# Designing a minibinder against an Elizabethkingia outer membrane protein

The target is an outer membrane protein beta-barrel domain-containing protein from Elizabethkingia.

Target sequence: MKYSALFSVFLLFGALYLTKAQFFDQTAIGVGYKYTGRNSLKLSFEYRTSTSSNQPYFNLGGGAIYTPVNGNSKILPEVHAYYNTVIFMYGVSASPYALEPNIGLSLFNAIWLTGGYAIPLNKEKYFRGATLGIQFNIAPVKASAFYDKFKTF

Starting binder sequence: DDDDDDYEYVYKKMVKILKLALEYFDKFINSDDDGDDDEEEELKKLAVEIFENAAKLESVILEKNQ

Co-folded model of the target and the binder:
């Protein structure tokens, strides 16, 4: 198992997908794009730690990033933790190539718009500098508690 | 009543924030070195506008939800 961290992330998604537990009321599948000097596509699993719509909460997640590195396309593991107040998000993401503090905007926890700064974790500096991202979070159930709710909606 | 006005306001602000963010993304990704000063100033103005609209939206949400 030479890529055990990446396969562990995929196996976790597989196990959660096969589960019919109510745990999925607070989860979503994230599909995103991130620009870090390079184009990246991201597939993630997201967990919202609190269902209260009027209080801050954490979004915890992880998945895989598809991106060219050293002239080759690669699939890399990624994990993140974001603190969401209402509209504003703050947090950090990590991959083998970079640690990335982020700020951003959350639109009902359904769309994330992020800006960050990639701090390279290796000498190649492929993920260095300002980053931008957009992610769509798709909840697997109709009565999901993943999305923010409002009196006006 | 006020709830109807708040719904329209929230919706319009969200759409505006999204439109501005997509414009920011397009300009940031397509910017070149030879336009740094003018493009950087335009990006700063977009960023300020995005955060101003986001702050107004957050204020309305907090007021109504508290």
């Amino acid at each position: 198992m030479k890529y055990s961290a990446l396969f562990s992330v995929f196996l976790l998604f597989g196990a959660l997908y096969l589960t019919k537990a109510q745990f999925f009321d607070q989860t979503a599948i994230g599909v995103g794009y991130k620009y870090t000097g390079r184009n990246s596509l991201k597939l993630s699993f997201e967990y919202r730690t609190s269902t209260s719509s009027n209080q801050p909460y954490f979004n915890l997640g992880g998945g895989a990033i598809y991106t060219p590195v050293n002239g080759n396309s690669k699939i890399l593991p990624e994990v993140h933790a974001y603190y969401n107040t209402v509209i504003f998000m703050y947090g950090v993401s990590a991959s083998p190539y970079a640690l990335e503090p982020n700020i951003g905007l959350s639109l009902f926890n359904a769309i994330w718009l992020t800006g960050g700064y990639a701090i390279p974790l290796n000498k190649e500096k492929y993920f260095r500098g300002a980053t931008l991202g957009i992610q769509f979070n798709i909840a697997p159930v109709k009565a999901s508690a993943f999305y923010d709710k409002f009196k006006t909606f | 009543d006020d709830d109807d006005d708040d719904y329209e306001y929230v919706y319009k602000k969200m759409v505006k924030i999204l439109k501005l963010a997509l414009e920011y993304f397009d300009k940031f990704i397509n910017s070149d070195d030879d336009g740094d000063d003018d493009e950087e100033e335009e990006l700063k103005k977009l960023a300020v506008e995005i955060f101003e609209n986001a702050a107004k939206l957050e204020s309305v949400i907090l007021e109504k939800n508290q």

All structures and binding changes here are computational predictions, not measurements.

## Leu18→Tyr and Phe28→Val

The predicted verdict on Leu18→Tyr with Phe28→Val is detrimental. In the binder's first helix, Leu18 rests against target Leu107 and Leu113, while Phe28 covers target Tyr35, Ala130 and Leu132. The variant cannot be placed reliably. A hydroxyl among leucines or the loss of a broad ring could be responsible. The starting sequence remains the working design.

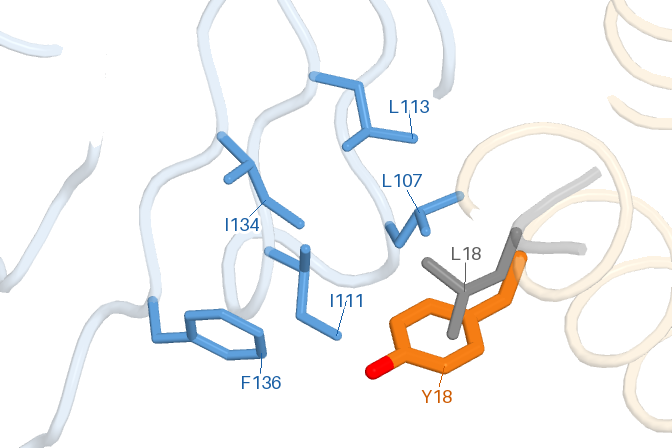
Leu18→Tyr near target Leu107, Ile111 and Leu113, with the old side chain gray, the new one orange and target residues blue. Only one of the repeated predictions is pictured each time, with dashes for its possible hydrogen bonds; the discussion ignores those that don't recur across predictions.

## Phe25→Met and Asp33→Gly

Phe25→Met with Asp33→Gly improves predicted affinity. In the first helix, Met25 keeps the phenylalanine's contacts with target Leu132, Gly133 and Ile134 and adds Tyr33, perhaps because a flexible chain follows the strand surface better. Binder loop position 33 has no lasting contact either way, though its contribution cannot be separated. Both replacements enter the working design.

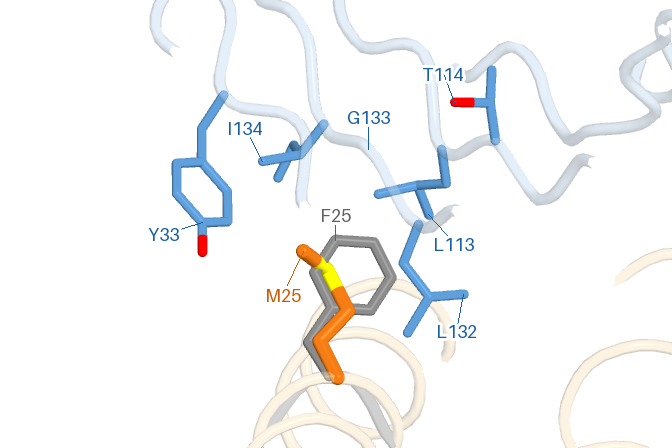
Phe25→Met beside target Tyr33, Leu132, Gly133 and Ile134.

## Tyr7→Lys

With Tyr7→Lys, the binder is expected to bind more strongly than the working design. Early in the first helix, tyrosine only grazes target Phe150, whereas lysine lies against target Thr152 and Phe153. Its reach may help, although some binder contacts elsewhere disappear. Lys7 is carried forward.

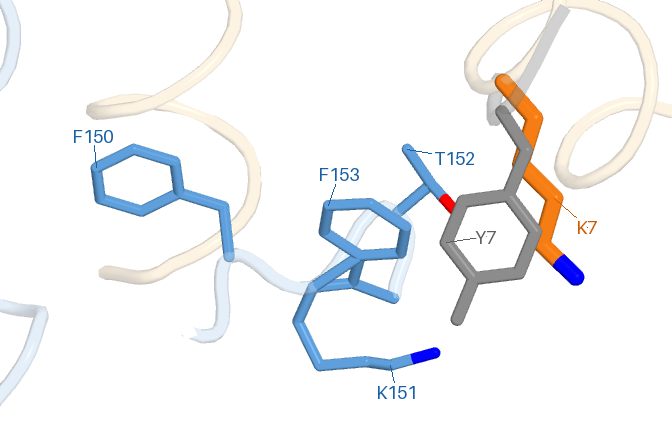
Tyr7→Lys near target Phe150, Thr152 and Phe153.

## Val10→Phe, Met14→Tyr and Ile29→Met

The computed effect of Val10→Phe, Met14→Tyr and Ile29→Met, all in the first helix, is unfavorable. Position 10 trades target Phe108 for Thr152, Tyr14 adds target Leu107 to its Phe108 contact, and Met29 keeps target Tyr33 and Tyr35. Two new rings may crowd this region, but the contacts give no clear explanation. None is kept.

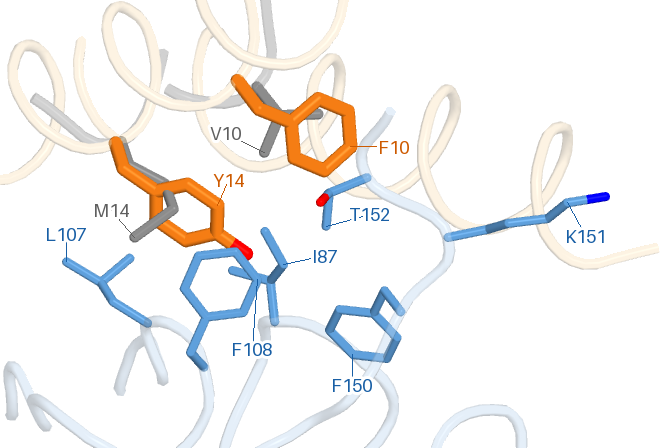
Met14→Tyr and Val10→Phe near target Leu107, Phe108 and Thr152.

## Asn65→Ser

Asn65→Ser is predicted to be inconsequential. At the end of the binder's second helix, asparagine touches target Phe150 and Lys151 and hydrogen-bonds to the Lys151 backbone. The shorter serine loses that bond and only brushes the area, suggesting the bond contributes little. Asn65 stays.

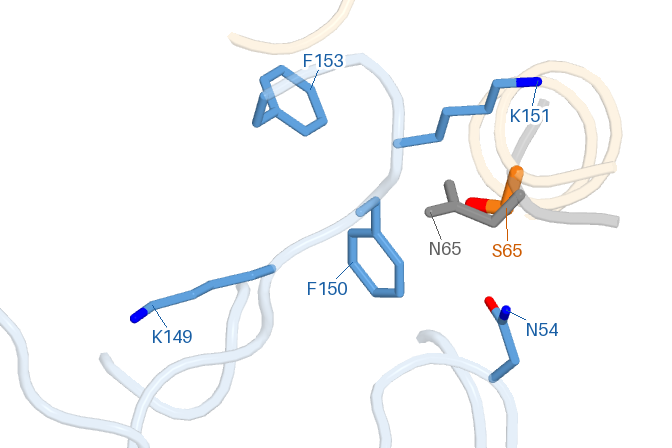
Asn65→Ser near target Asn54, Phe150 and Lys151.

## Ala21→Leu, Tyr24→Met and Asn65→Ile

Together, Ala21→Leu, Tyr24→Met and Asn65→Ile weaken predicted affinity. In the first helix, Leu21 adds target Ile134 to its Leu113 contact, and Met24 still meets target Leu132. Ile65 touches target Asn54 and Phe150 without the backbone bond, and binder Ile61 loses target Ile87. Since serine also lost that bond harmlessly, altered packing seems the likelier cause. The working design stands.

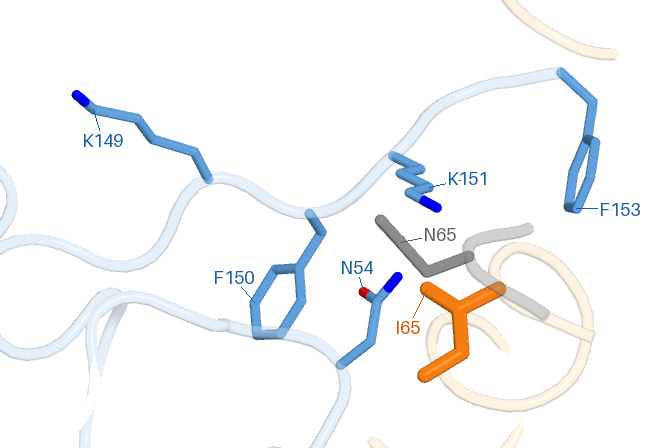
Asn65→Ile near target Asn54, Phe150 and Lys151.

## Lys7→Ser

The Lys7→Ser variant is modelled to bind about as strongly as the working design. Serine gives up target Phe153 and scarcely reaches Thr152. The earlier gain may therefore owe more to removing tyrosine than to lysine's contacts. Lys7 remains.

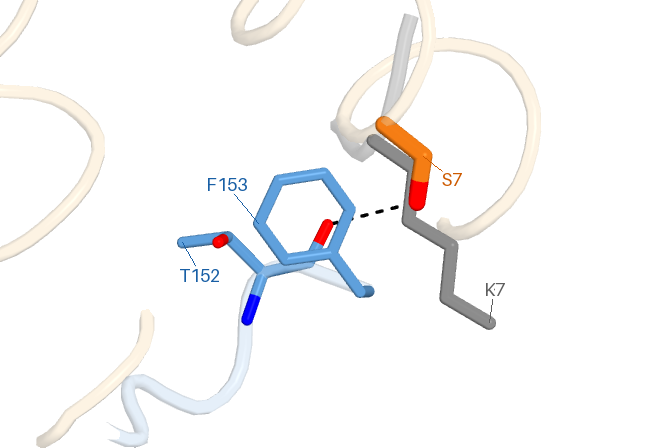
Lys7→Ser beside target Thr152 and Phe153.

## Tyr24→Arg and Phe28→Gln

The predicted effect of Tyr24→Arg with Phe28→Gln is strongly unfavorable. Arg24 hardly reaches target Leu132, and Gln28 retains only target Tyr35, losing Ala130 and Leu132. Neighboring binder Ile29 also loses Tyr35. Exchanging both rings for polar chains probably leaves this hydrophobic strand surface poorly covered. Neither is adopted.

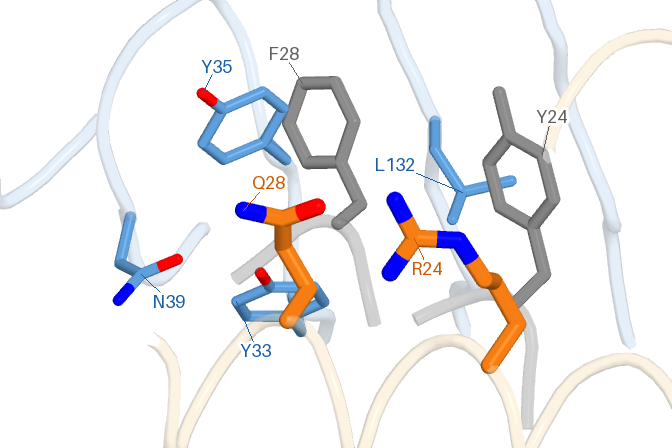
Phe28→Gln and Tyr24→Arg near target Tyr35 and Leu132, with the old binder laid onto the new pose.

## Asp3→Glu, Met14→Thr and Ala21→Ser

The computed verdict on Asp3→Glu, Met14→Thr and Ala21→Ser is beneficial. Binder position 3 makes no stable contact before or after. Thr14 touches target Leu107 as well as Phe108, and Ser21 stays against target Leu113. In the second helix, binder Glu58 gains hydrogen bonds to the backbone of target Val86 and Ile87. Compact side chains may let the helices settle better, though no single replacement can be credited. All three join the working design.

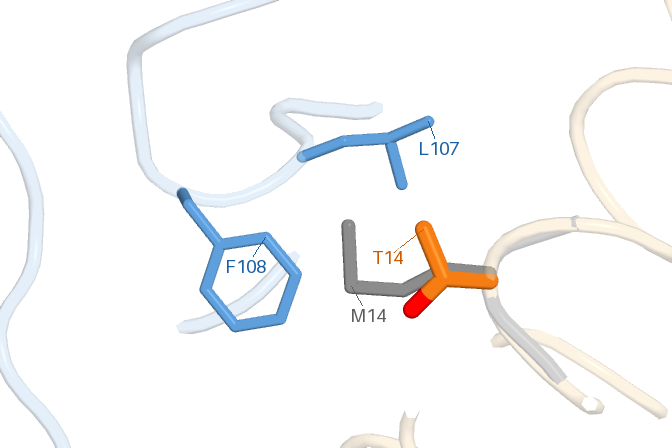
Met14→Thr beside target Leu107 and Phe108.

## Lys7→Gln, Leu18→Phe and Ile61→Leu

Lys7→Gln, Leu18→Phe and Ile61→Leu leave predicted affinity essentially unchanged. Gln7 adds a hydrogen bond to the backbone of target Thr152. Phe18 exchanges target Leu113 for Leu107, Ile111, Ile134 and Phe136, while Leu61, in the second helix, keeps target Val86, Ile87 and Phe150. More contacts need not mean a better design, and the variant is set aside.

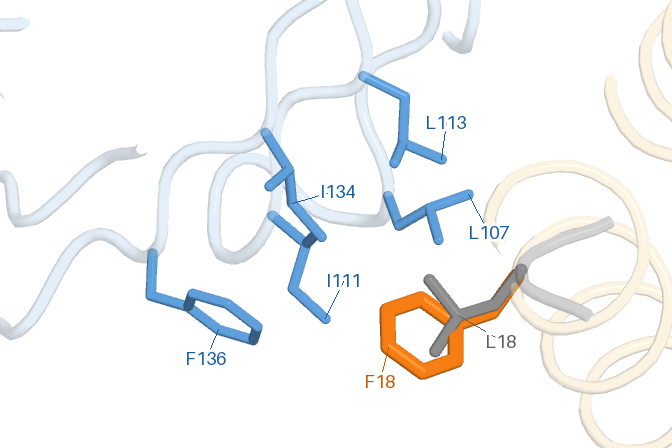
Leu18→Phe among target Leu107, Ile111, Leu113, Ile134 and Phe136.

## Ile61→Arg

With Ile61→Arg, the binder is expected to bind more weakly. Arginine hydrogen-bonds to the backbone of target Thr85 and touches Val86, Thr152 and Phe153, but abandons Ile87 and Phe150. Binder Glu58 also loses its bonds to target Thr85 and Val86. A charged group seems a poor substitute for hydrophobic packing here, so Ile61 stays.

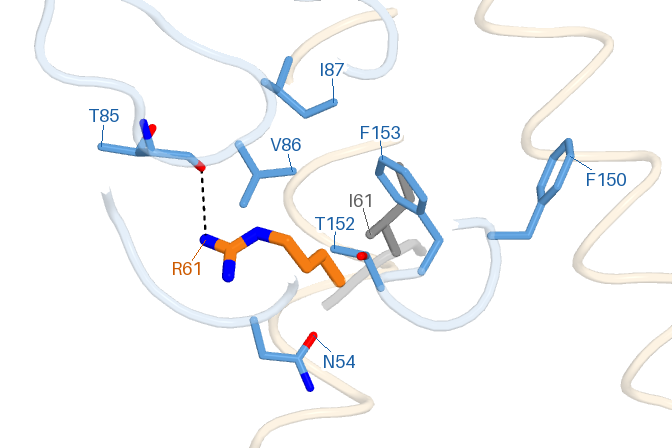
Ile61→Arg near target Thr85, Val86, Ile87 and Phe150.

## Glu58→Leu

The modelled effect of Glu58→Leu is highly unfavorable. Glutamate hydrogen-bonds to target Thr85 and the backbone of Val86 and Ile87, while lying against Val86, Ile87 and Phe88. Leucine cannot make those side-chain bonds, and no dependable binding arrangement emerges. The carboxylate probably anchors the second helix to this loop, and Glu58 is retained.

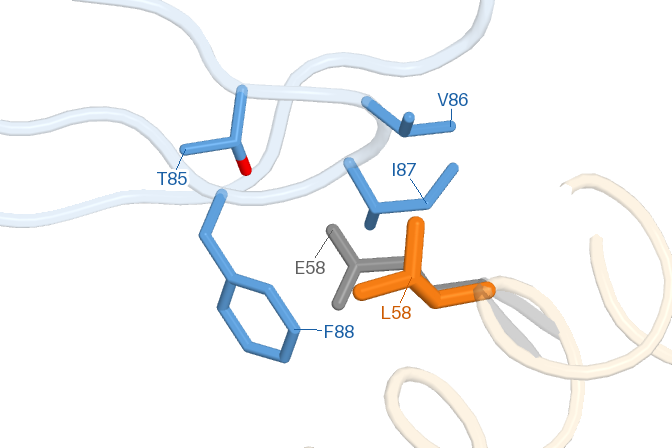
Glu58→Leu near target Thr85, Val86, Ile87 and Phe88, with the variant laid onto the earlier design's pose.

## Val10→Lys, Leu18→Glu and Glu58→Trp

Val10→Lys, Leu18→Glu and Glu58→Trp are predicted to be severely detrimental, and the variant's position on the target is uncertain. Charges replace Val10, which meets target Phe108 and Phe153, and Leu18, which meets target Leu113. Tryptophan again removes the carboxylate at binder position 58. Any of these could be costly, and none is carried forward.

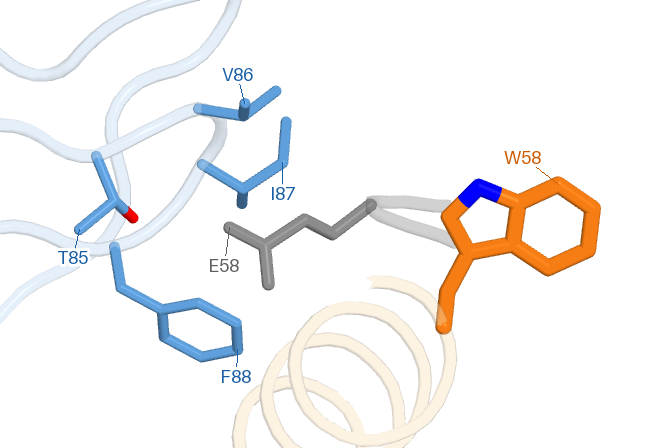
Glu58→Trp near target Thr85, Val86, Ile87 and Phe88, with the variant laid onto the earlier design's pose.

## Val10→Ile, Met25→Gln and Phe28→Trp

Val10→Ile, Met25→Gln and Phe28→Trp lower predicted affinity. Ile10 and Trp28 keep their predecessors' target partners. Gln25 still touches target Leu132 and hydrogen-bonds to the Gly133 backbone, but loses Tyr33 and Ile134. That lost hydrophobic coverage is a plausible cause, though the larger side chains may also contribute. The working design is unchanged.

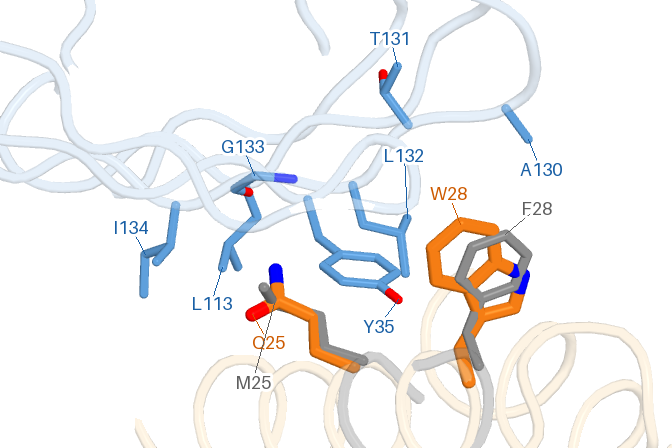
Met25→Gln and Phe28→Trp near target Tyr35, Leu132, Gly133 and Ile134.

## Ser21→Thr and Ala54→Met

With Ser21→Thr and Ala54→Met, the binder is expected to bind far more weakly. Ser21 sits against target Leu113, and Ala54, in the second helix, against target Phe88 and Leu105. The variant has no trustworthy placement. Both replacements enlarge small interface residues, so crowding is a reasonable guess, and neither is kept.

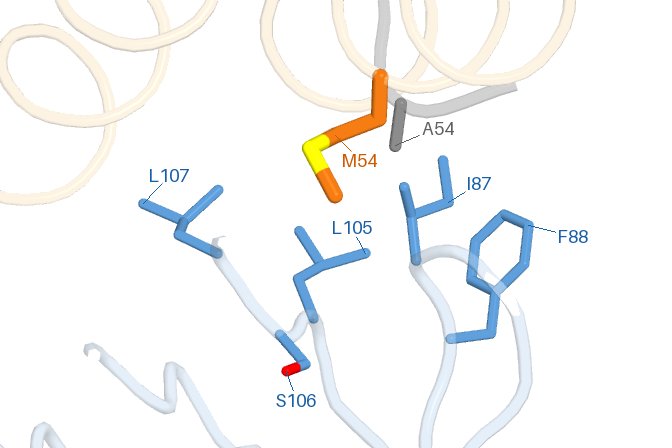
Ala54→Met near target Phe88 and Leu105.

## Thr14→Ala and Phe28→His

Thr14→Ala with Phe28→His has essentially no computed effect. Ala14 keeps target Phe108, while binder Ile17 picks up the Leu107 contact it drops. His28 loses target Ala130 but holds Tyr35 and Leu132, suggesting that a smaller ring can serve. Binder Glu58 loses its backbone bonds, so these may not be individually essential. The working design stays.

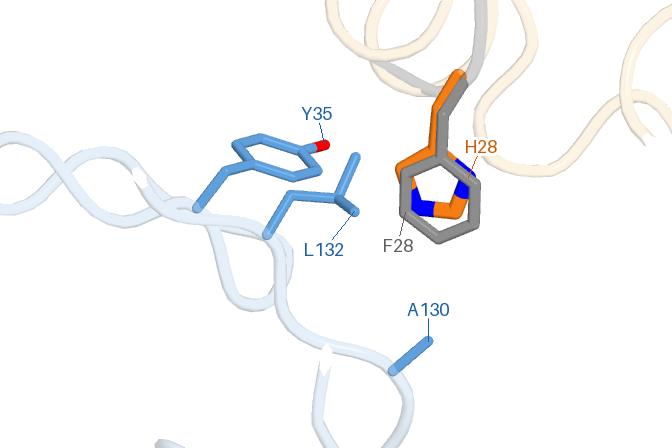
Phe28→His beside target Tyr35, Ala130 and Leu132.

## Gly35→Pro, Leu57→Phe and Leu62→Ile

The predicted verdict on Gly35→Pro, Leu57→Phe and Leu62→Ile is beneficial. Binder loop position 35 has no persistent contact either way. In the second helix, Phe57 keeps target Ile87 and Ile62 keeps target Val86, while binder Ala55 and Asn65 gain target Phe88 and Asn54, respectively. A snugger helix or a stiffer loop could explain the gain. All three enter the working design.

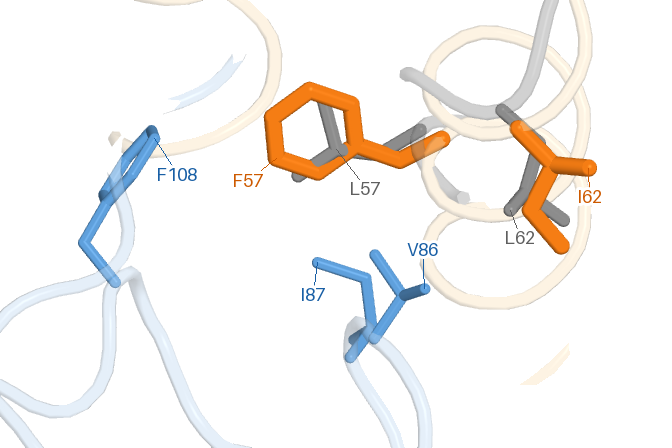
Leu57→Phe and Leu62→Ile near target Val86 and Ile87.

## Ile50→Lys and Lys64→Val

Ile50→Lys with Lys64→Val sharply weakens predicted affinity. In the second helix, Ile50 only skims target Leu105, and Lys64 lies along target Thr152 and Phe153. No reliable complex is predicted. Lys50 brings charge toward a hydrophobic surface, while valine has less reach than lysine and suits helices less well, so either may be responsible. Both are discarded.

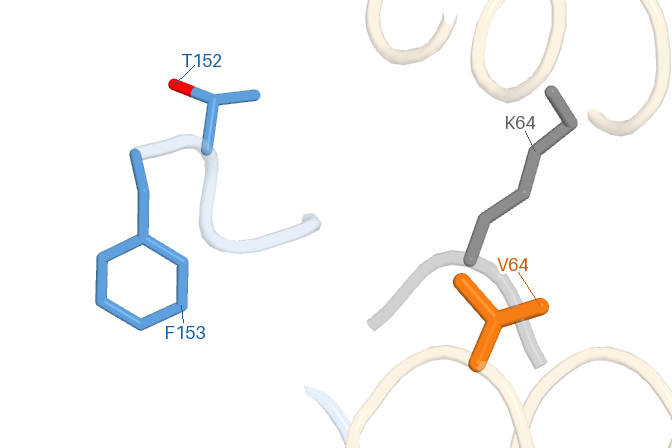
Lys64→Val beside target Thr152 and Phe153.

## What this target wants from a binder

The best design overall carries Asp3→Glu, Tyr7→Lys, Met14→Thr, Ala21→Ser, Phe25→Met, Asp33→Gly, Gly35→Pro, Leu57→Phe and Leu62→Ile. It is predicted to bind far better than the start, with a confidently modelled interface.

Final binder sequence: DDEDDDKEYVYKKTVKILKLSLEYMDKFINSDGDPDDDEEEELKKLAVEIFENAAKFESVIIEKNQ

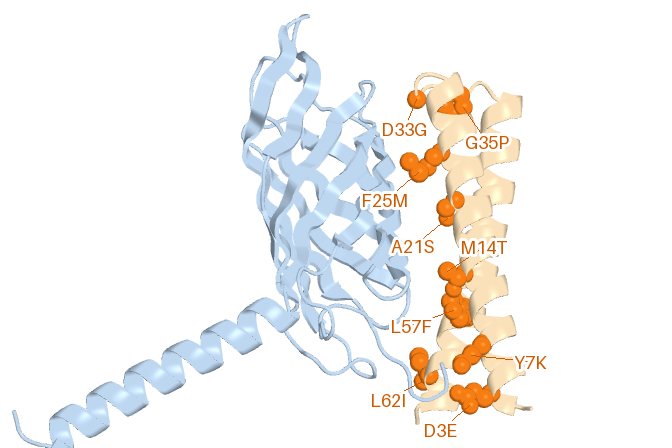
The whole final complex, with the target pale blue, the binder pale orange and side chains that differ from the start as orange spheres.

The predictions favor two helices covering a largely hydrophobic surface. On the first, binder positions 10 and 18 suit nonpolar side chains, facing target Phe108 and Leu113, respectively. Binder Tyr24, Met25, Phe28 and Ile29 cover the strands around target Tyr33, Tyr35 and Leu132, with a flexible hydrophobic chain favored at 25 and a modest ring at 28. Compact residues suit binder positions 14 and 21.

On the second helix, the predictions favor glutamate at 58 for hydrogen bonding to the target's Thr85–Ile87 loop, flanked by hydrophobic residues at 51, 57, 61 and 62, with alanine at 54. Binder positions 7 and 65 tolerate serine.

The clearest things to avoid, each tested alone, are leucine at binder position 58, arginine at 61 and tyrosine at 7. Combined replacements also caution against added bulk at 21 and 54, charges on the hydrophobic face, removing both rings at 24 and 28, and changing Ile50 and Lys64 together.